# Designing a minibinder against ribosomal protein S14

A glutamate in one of the target's loops stands out at this site, since several side chains of the starting binder converge on it. The target is 30S ribosomal protein S14 from Bifidobacterium callimiconis, possibly a single domain of it, and the binder has 92 residues. All structures and binding outcomes here come from computation, not measurement.

Target sequence: MTWEKSNEEYQNTVSTFPFTLRNGDSFPNNMSDDGGKSTLYAEGWGQDQAYFYWECSTERYILDNHQTDSAGTQEALNDLRKMTETNWYKTYIEDPDNNFVNDVITPAGLGDVSMLQEFYQSDCIWYRKINNIN

Starting binder: GVVVKKDMTREEARAFADEVLSDFRERQQSKRERRYTNGKLSLEAVIVLIEHLREKGEKDLADEVYRKLKNALDEYPSKGYSGVRKALEALQ

Here is the predicted structure of the unmutated complex.
Amino acid sequence: MTWEKSNEEYQNTVSTFPFTLRNGDSFPNNMSDDGGKSTLYAEGWGQDQAYFYWECSTERYILDNHQTDSAGTQEALNDLRKMTETNWYKTYIEDPDNNFVNDVITPAGLGDVSMLQEFYQSDCIWYRKINNIN
Amino acid sequence: GVVVKKDMTREEARAFADEVLSDFRERQQSKRERRYTNGKLSLEAVIVLIEHLREKGEKDLADEVYRKLKNALDEYPSKGYSGVRKALEALQ
């Protein structure tokens, strides 16, 4: 699909998004247009942009606050667990053994955020750019 | 990548598909037990490439890429790629 069709998919996903952003964040009105008019996007790209933006907001909150806000951290981790149960996650994410829950969420709940930090670094480049974070 | 350039040459299109499918096979054989964020979307991009090649009249190359993707998915039938399999089935 074109960028315009993919961006419509993004906006529809945002308009019905089942989870709350953190840190005072808001969804961008449009997905990134780095590809320009010469690029075709797969079905699901727009959904991924919305879900990853939300995931990154949530991971940032946990990384910043897990030592000082235990209740807020556990609520954020529960939302990440619910994310792995969405139709989006089942359709587009390669995680057949539920390794995000087992190796990222569960350890973070016990105070080990090292794997969460790794995913935040690899998956949240656009989120950080939008929010002026290094 | 997970996006398709409209102006790919035949050689670039073949290389794109071969790279995505090589990476897919590596991930399936890896001992790392972790989430791969772009795994299924990269395969969906091969679907987009097949459609694009057909629209350009590149029937022989589109059929080649179709068979490569189908063969790769058939090697790992129990791995839960139902969305990609449905999209590939719709291309028949």

That glutamate is the target's E94, met by the binder's R27, Q28, K40 and Y81. Elsewhere, the binder's N-terminal stretch pairs backbone to backbone with target S38 and L40, and binder L41 rests against the target helix bearing W45. Each variant is built on, and compared with, the best design so far, called the template. Swaps always refer to the binder.

Variant 1. With K5E and A45G, predicted binding is far weaker. No reliable pose emerges. In the template, K5 hydrogen-bonds to target T39, while A45 in helix 2 only grazes target A42. Reversing a charge near an acidic target could be costly, as could a flexible glycine in a helix, but the two effects cannot be separated.

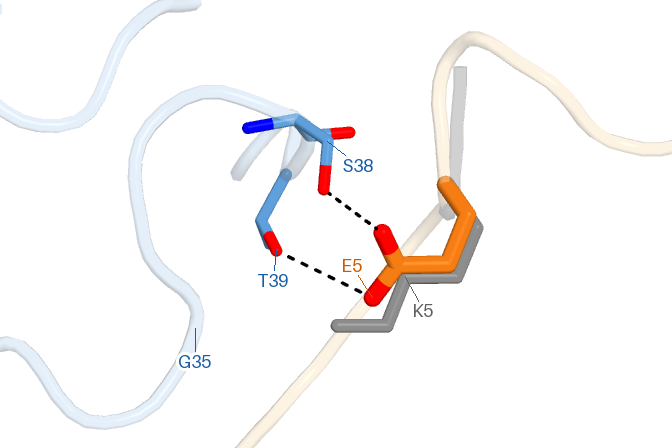
K5E beside target G35, S38 and T39, with the old side chain gray, the new one orange and target residues blue. Here and below, any dashes link polar atoms that lie close in one sampled model; the text follows the consensus of the predictions, so the two can differ.

Variant 2. R35I ranks worse. Isoleucine at this loop position still lies against target F119, as arginine does, but the binder shifts. Binder Q28 and K40 lose their hydrogen bonds to target E94 and the K90 backbone, and binder L41 leaves target W45. The cost seems to arise away from the swap itself.

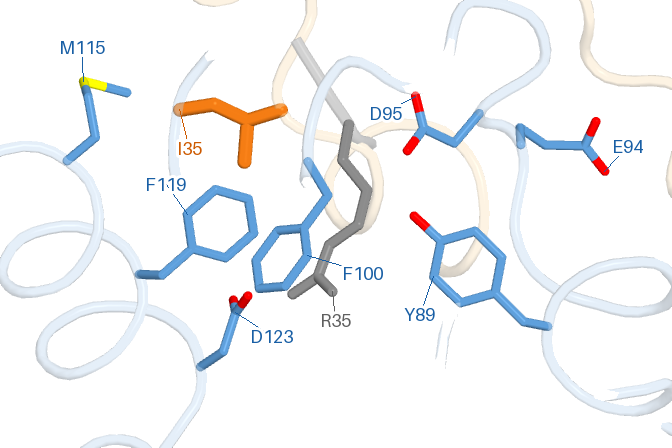
R35I with target Y89, F100, F119 and D123.

Variant 3. The pair K40Y and V48F is predicted to be severely damaging. The complex cannot be placed with confidence. Both positions lie in helix 2: K40 hydrogen-bonds to the backbone of target K90 and lies along T91 to E94, while V48 sits against target L40 and A42. Aromatic rings may be too bulky for either spot.

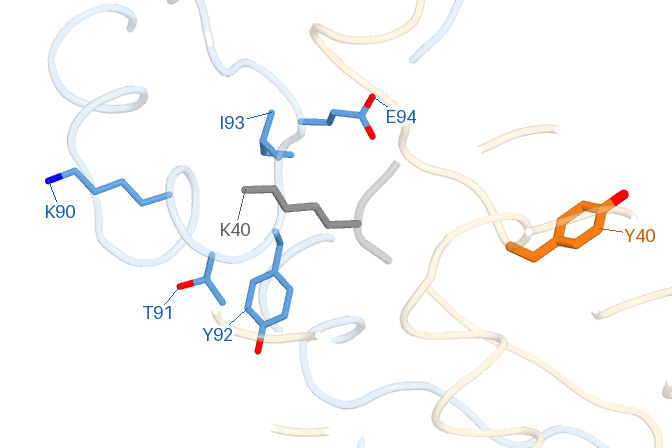
K40Y near target K90 to E94, with the variant laid onto the earlier design's pose.

Variant 4. E33A with A45G is computed to be unfavorable. Loop residue E33 only brushes target D103, whereas alanine settles against target N99 and F119; G45 has no lasting contact. The binder moves, and its R34 gains a salt bridge to target E55. That apparently fails to repay the loss of the bonds from binder R27, Q28 and K40 to target E94 and K90.

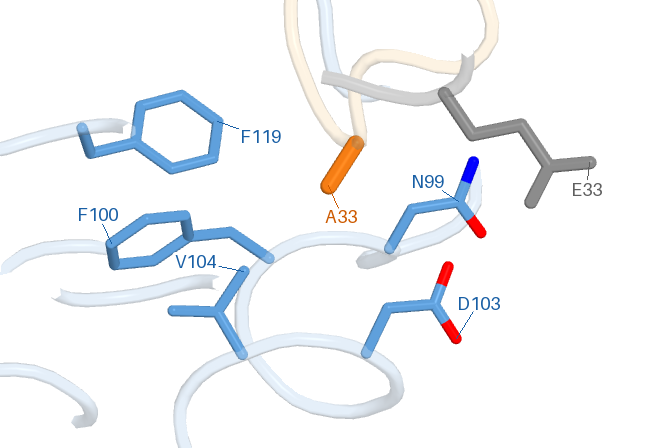
E33A near target N99, D103 and F119, with the old binder laid onto the new pose.

Variant 5. R35G is predicted to be tolerated, ranking about level with the template, which stays. Glycine gives up arginine's packing on target F119 and merely skims that residue, D95, N99 and F100. In this template, the arginine side chain appears dispensable.

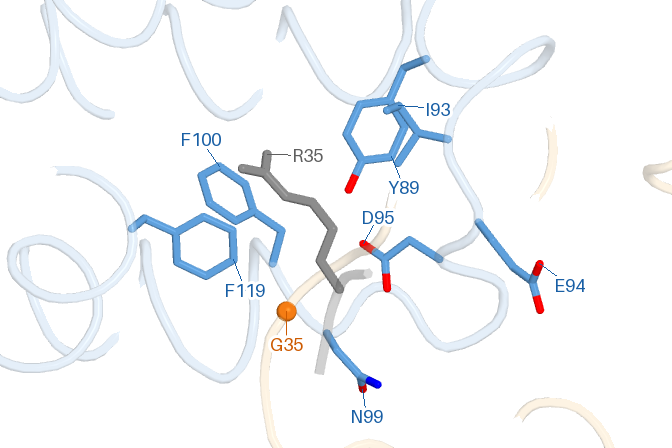
R35G with target D95, N99, F100 and F119.

Variant 6. Together, V4F, K5R and E33D are predicted to weaken binding sharply. No dependable pose remains. V4 pairs with the backbone of target L40, K5 bonds to target T39, and E33 hardly touches the target. Larger side chains might upset the N-terminal pairing, though no single swap can be blamed.

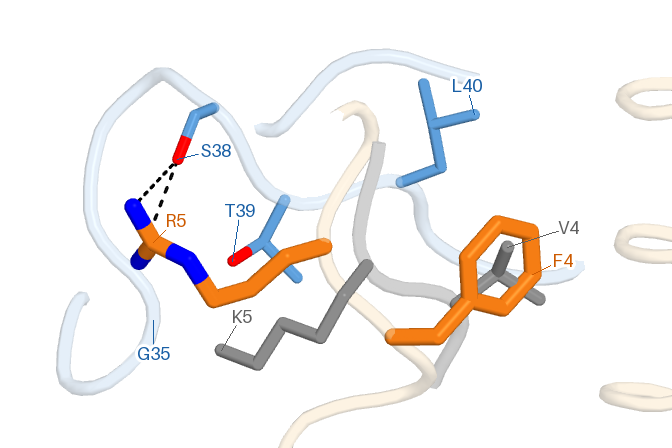
V4F and K5R beside target S38, T39 and L40.

Variant 7. The combination of V4L, R27L and L41M ranks far worse. There is no trustworthy pose to inspect. Leucine cannot reproduce the salt bridge from R27, in helix 1, to target E94, which is one plausible cause. The other swaps also touch the interface, at V4's backbone pairing and at L41's seat on target G44, W45, D48 and Y92.

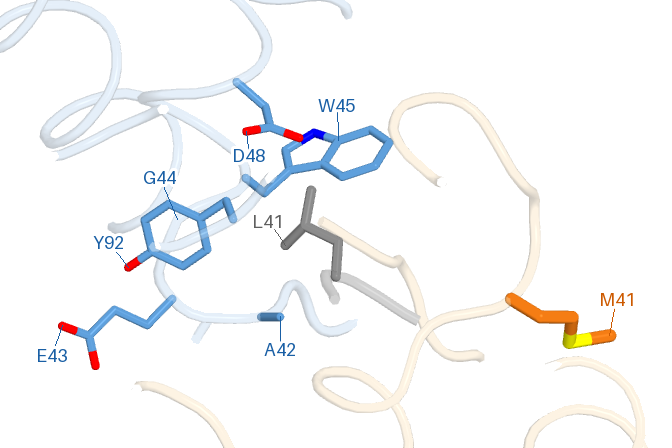
L41M near target G44, W45, D48 and Y92, with the variant laid onto the earlier design's pose.

Variant 8. Predicted binding is much weaker with L41V and Y81R. The shorter valine loses leucine's packing around target W45. Arginine, in a loop, lies against target I93 and E94 but lacks tyrosine's hydrogen bond to E94. The binder shifts, and its K40 lets go of target K90, Y92 and I93. An opposite charge beside E94 is evidently no guarantee of a bond.

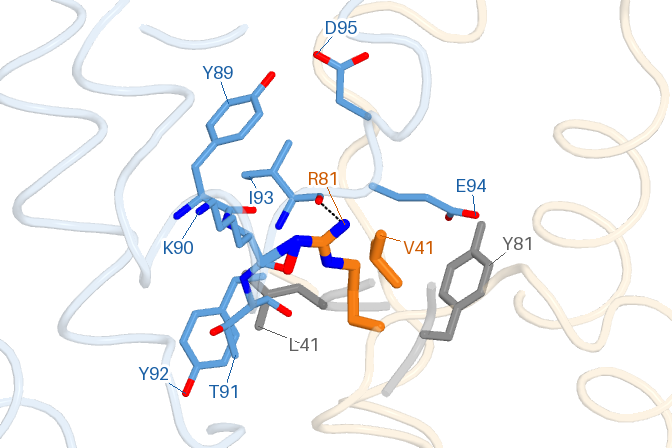
L41V and Y81R with target Y89 to D95, the old binder laid onto the new pose.

Variant 9. R35S is predicted to be damaging. Serine leaves target F119 and finds no steady partner, while binder V2, Q28 and K40 lose contacts with target W45, E94 and I93, respectively. Since glycine is tolerated here, a shorter side chain alone cannot explain the result.

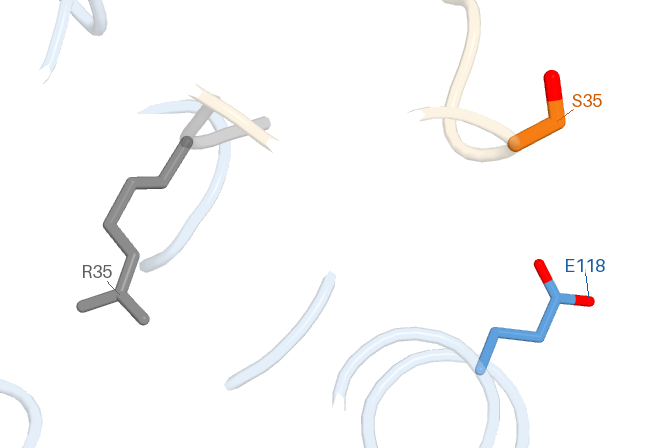
R35S near target E118, with the old binder laid onto the new pose.

Variant 10. K86E is predicted to strengthen binding, and this variant becomes the template. Neither lysine nor glutamate at this position in helix 4 makes lasting contact with the target, so the contacts leave the gain unexplained.

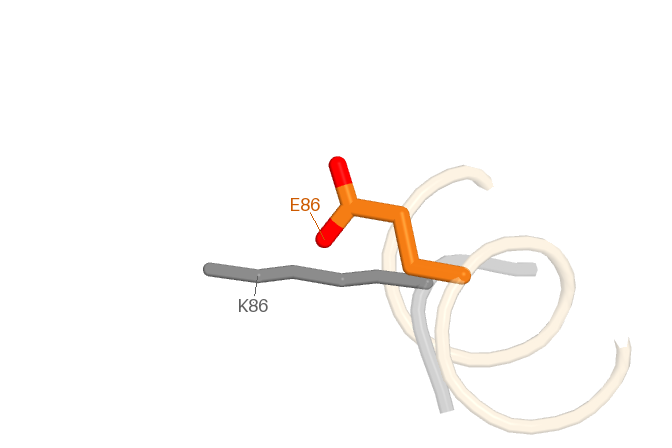
K86E, with no target residue close enough to draw.

Variant 11. K6H with R27Y is computed to be highly unfavorable. No convincing pose is found. K6 hydrogen-bonds to the backbone of target K37, pairs with S38 and lies against L40, while R27 forms the salt bridge to target E94. Both swaps replace a long, positive side chain with a ring, and either could be responsible.

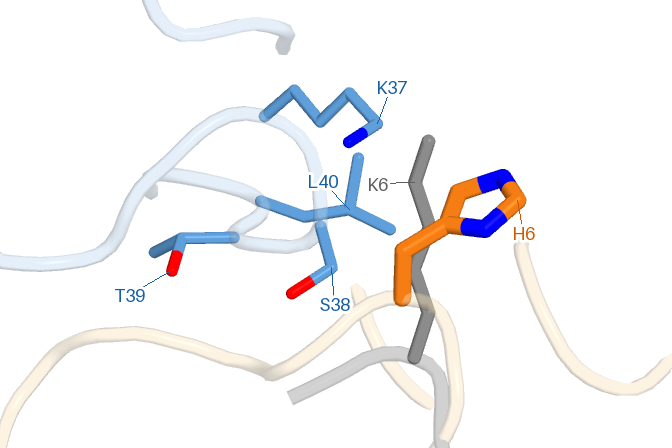
K6H beside target K37, S38, T39 and L40.

Variant 12. V3Q, D23G and E44R together rank better, and all are carried forward. Near the N-terminus, Q3 keeps valine's contacts with target T39 and Y41 but not W45. Position 23, in helix 1, stays clear of the target. In helix 2, E44 only grazes target A42, whereas R44 lies against target Y92. Binder R35 gains a salt bridge to target E55 and packing on Y89 and I93, while binder Y36 loses E55 and Y89, and Q28 loses its bond to E94. Shedding acidic side chains may suit this acidic surface, but the credit belongs to the set.

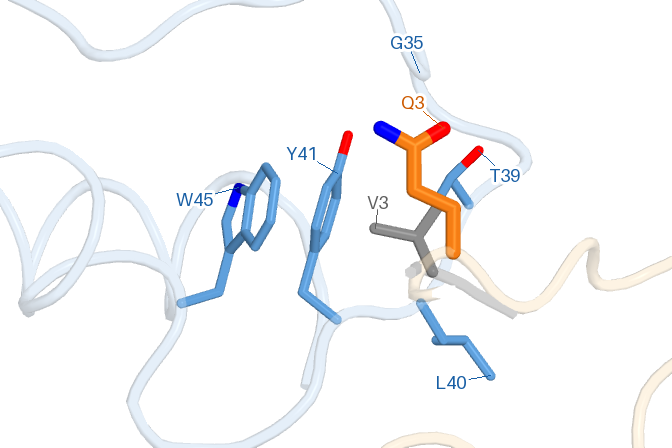
V3Q with target T39, Y41 and W45.

Variant 13. R35K with Y36P is predicted to weaken binding. In this template, R35 forms salt bridges with target E55 and D123 and nestles among Y89, I93, F100 and F119; lysine barely reaches F119. Y36 makes a backbone hydrogen bond with target E94, which proline, lacking an amide hydrogen, gives up as it moves onto F119. The binder shifts, and new N-terminal contacts apparently do not compensate.

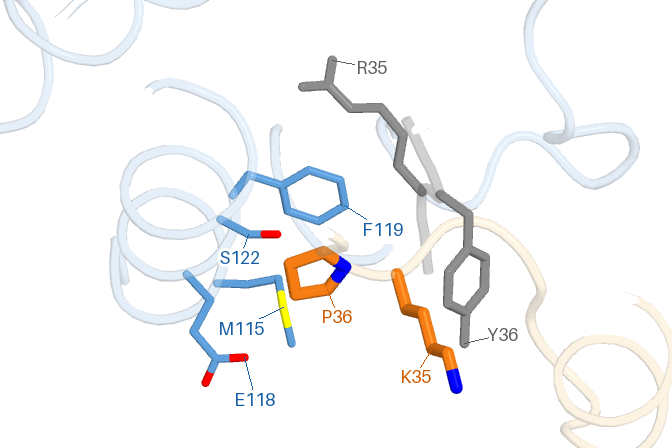
R35K and Y36P near target M115, E118 and F119, with the old binder laid onto the new pose.

Variant 14. For R34W, Y36W and G39S, predicted binding is weaker. W34 packs against target D95, N99, F100 and F119, where arginine makes only glancing contact. S39 in helix 2 turns glycine's light touch on target E94 into a hydrogen bond, and binder Q28 regains its own. However, W36 loses the backbone bond to E94, and binder R35 parts from target E55 and Y89. Those losses seem to outweigh the additions.

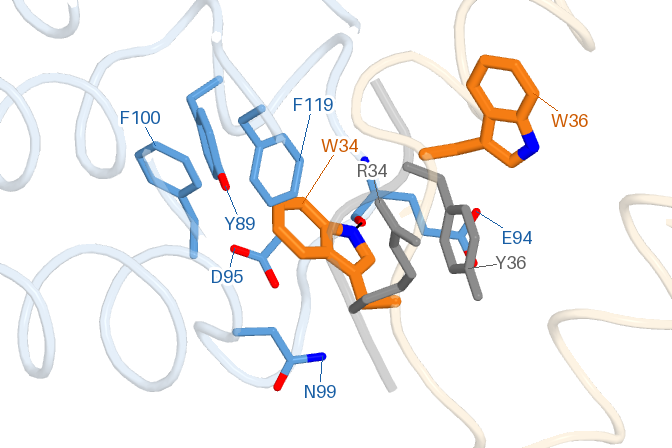
R34W and Y36W with target E94, D95, N99, F100 and F119.

Variant 15. The swaps R32T and R44H rank worse. Loop position 32 has no steady target contact either way. Histidine lies against target Y92 as arginine does, and binder L41 also picks up Y92. The contacts do not explain the decline, though losing positive charge near an acidic surface might.

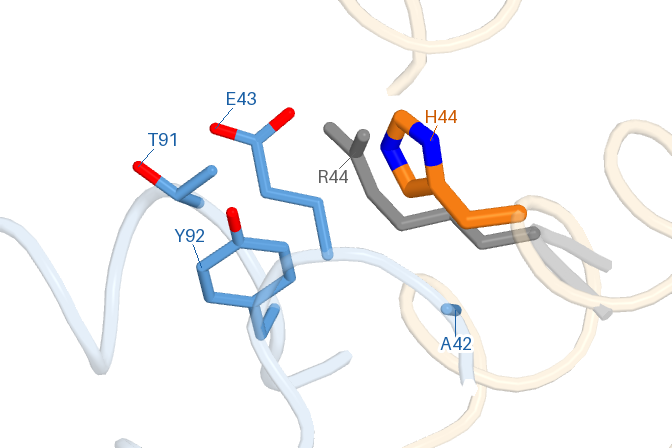
R44H with target A42, E43, T91 and Y92.

Variant 16. E33S with T37E is predicted to be advantageous, giving a new template. E33 sits close to the like charge of target D97; serine removes that repulsion and hydrogen-bonds to both D97 and N99. In the same loop, E37 keeps threonine's packing on target F52 and D123 and adds F119, but trades a hydrogen bond to D123 for a like-charge encounter. Serine looks the likelier benefit, although it is not tested alone.

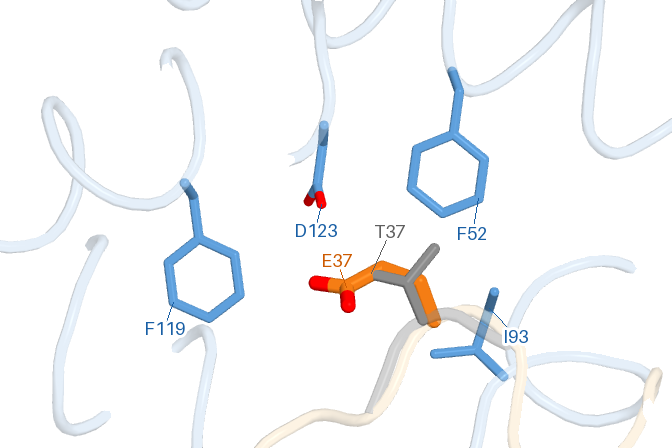
T37E with target F52, F119 and D123.

Variant 17. With E37P and L41M, predicted binding is stronger, and both are kept. Proline retains only the contact with target F52, ending the repulsion with D123. The flexible methionine keeps leucine's packing on target G44 and W45 and also reaches Y92. Binder Q3 loses target Y41, and binder R44 loses a salt bridge to target E43. Either swap may drive the gain, but methionine is clearly compatible with this template, despite its presence in variant 7.

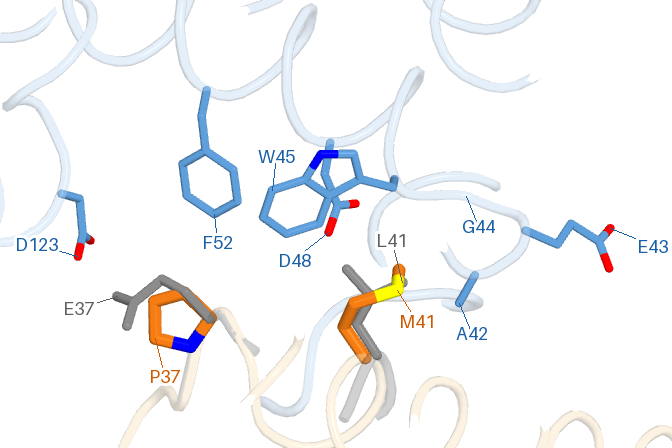
L41M and E37P with target G44, W45, F52 and D123.

Variant 17 is the best design overall. It ranks far better than the start, has a confidently predicted interface, and carries V3Q, D23G, E33S, T37P, L41M, E44R and K86E.

Final binder: GVQVKKDMTREEARAFADEVLSGFRERQQSKRSRRYPNGKMSLRAVIVLIEHLREKGEKDLADEVYRKLKNALDEYPSKGYSGVREALEALQ

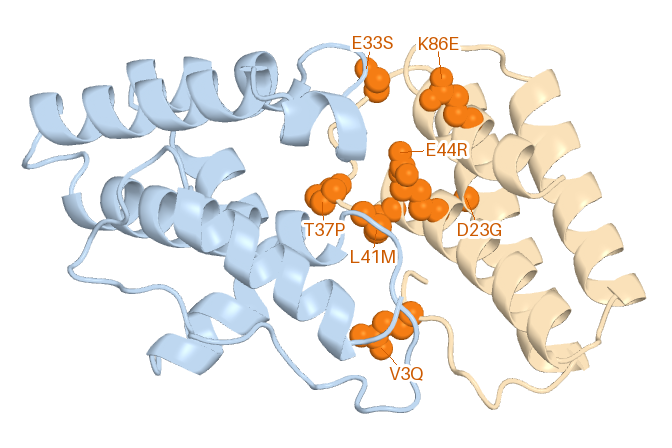
The final complex, with the target pale blue, the binder pale orange and side chains that differ from the start as orange spheres.

The predictions favor a binder that surrounds target E94 with a salt bridge from R27, a hydrogen bond from Y81 and a backbone bond from Y36, while binder K40 holds the backbone of target K90. They also favor keeping binder V4, K5 and K6 paired with target K37 to L40. Along helix 2, the preferred pattern is leucine or methionine at 41 against target W45, arginine at 44 on target Y92, and a compact valine at 48 on target L40 and A42.

In the binder loop, the predictions favor a small polar residue at 33 for target D97 and N99, arginine at 35 once it reaches target E55 and D123, and an uncharged residue such as proline at 37 against target F52. They argue against acidic side chains beside target D97 or D123, bulky replacements at binder positions 4, 6, 40 and 48, and new contacts won at the expense of the established bonds to target E94 and K90. Most of these preferences come from swaps made in groups, so they are firmer as a pattern than for any one position.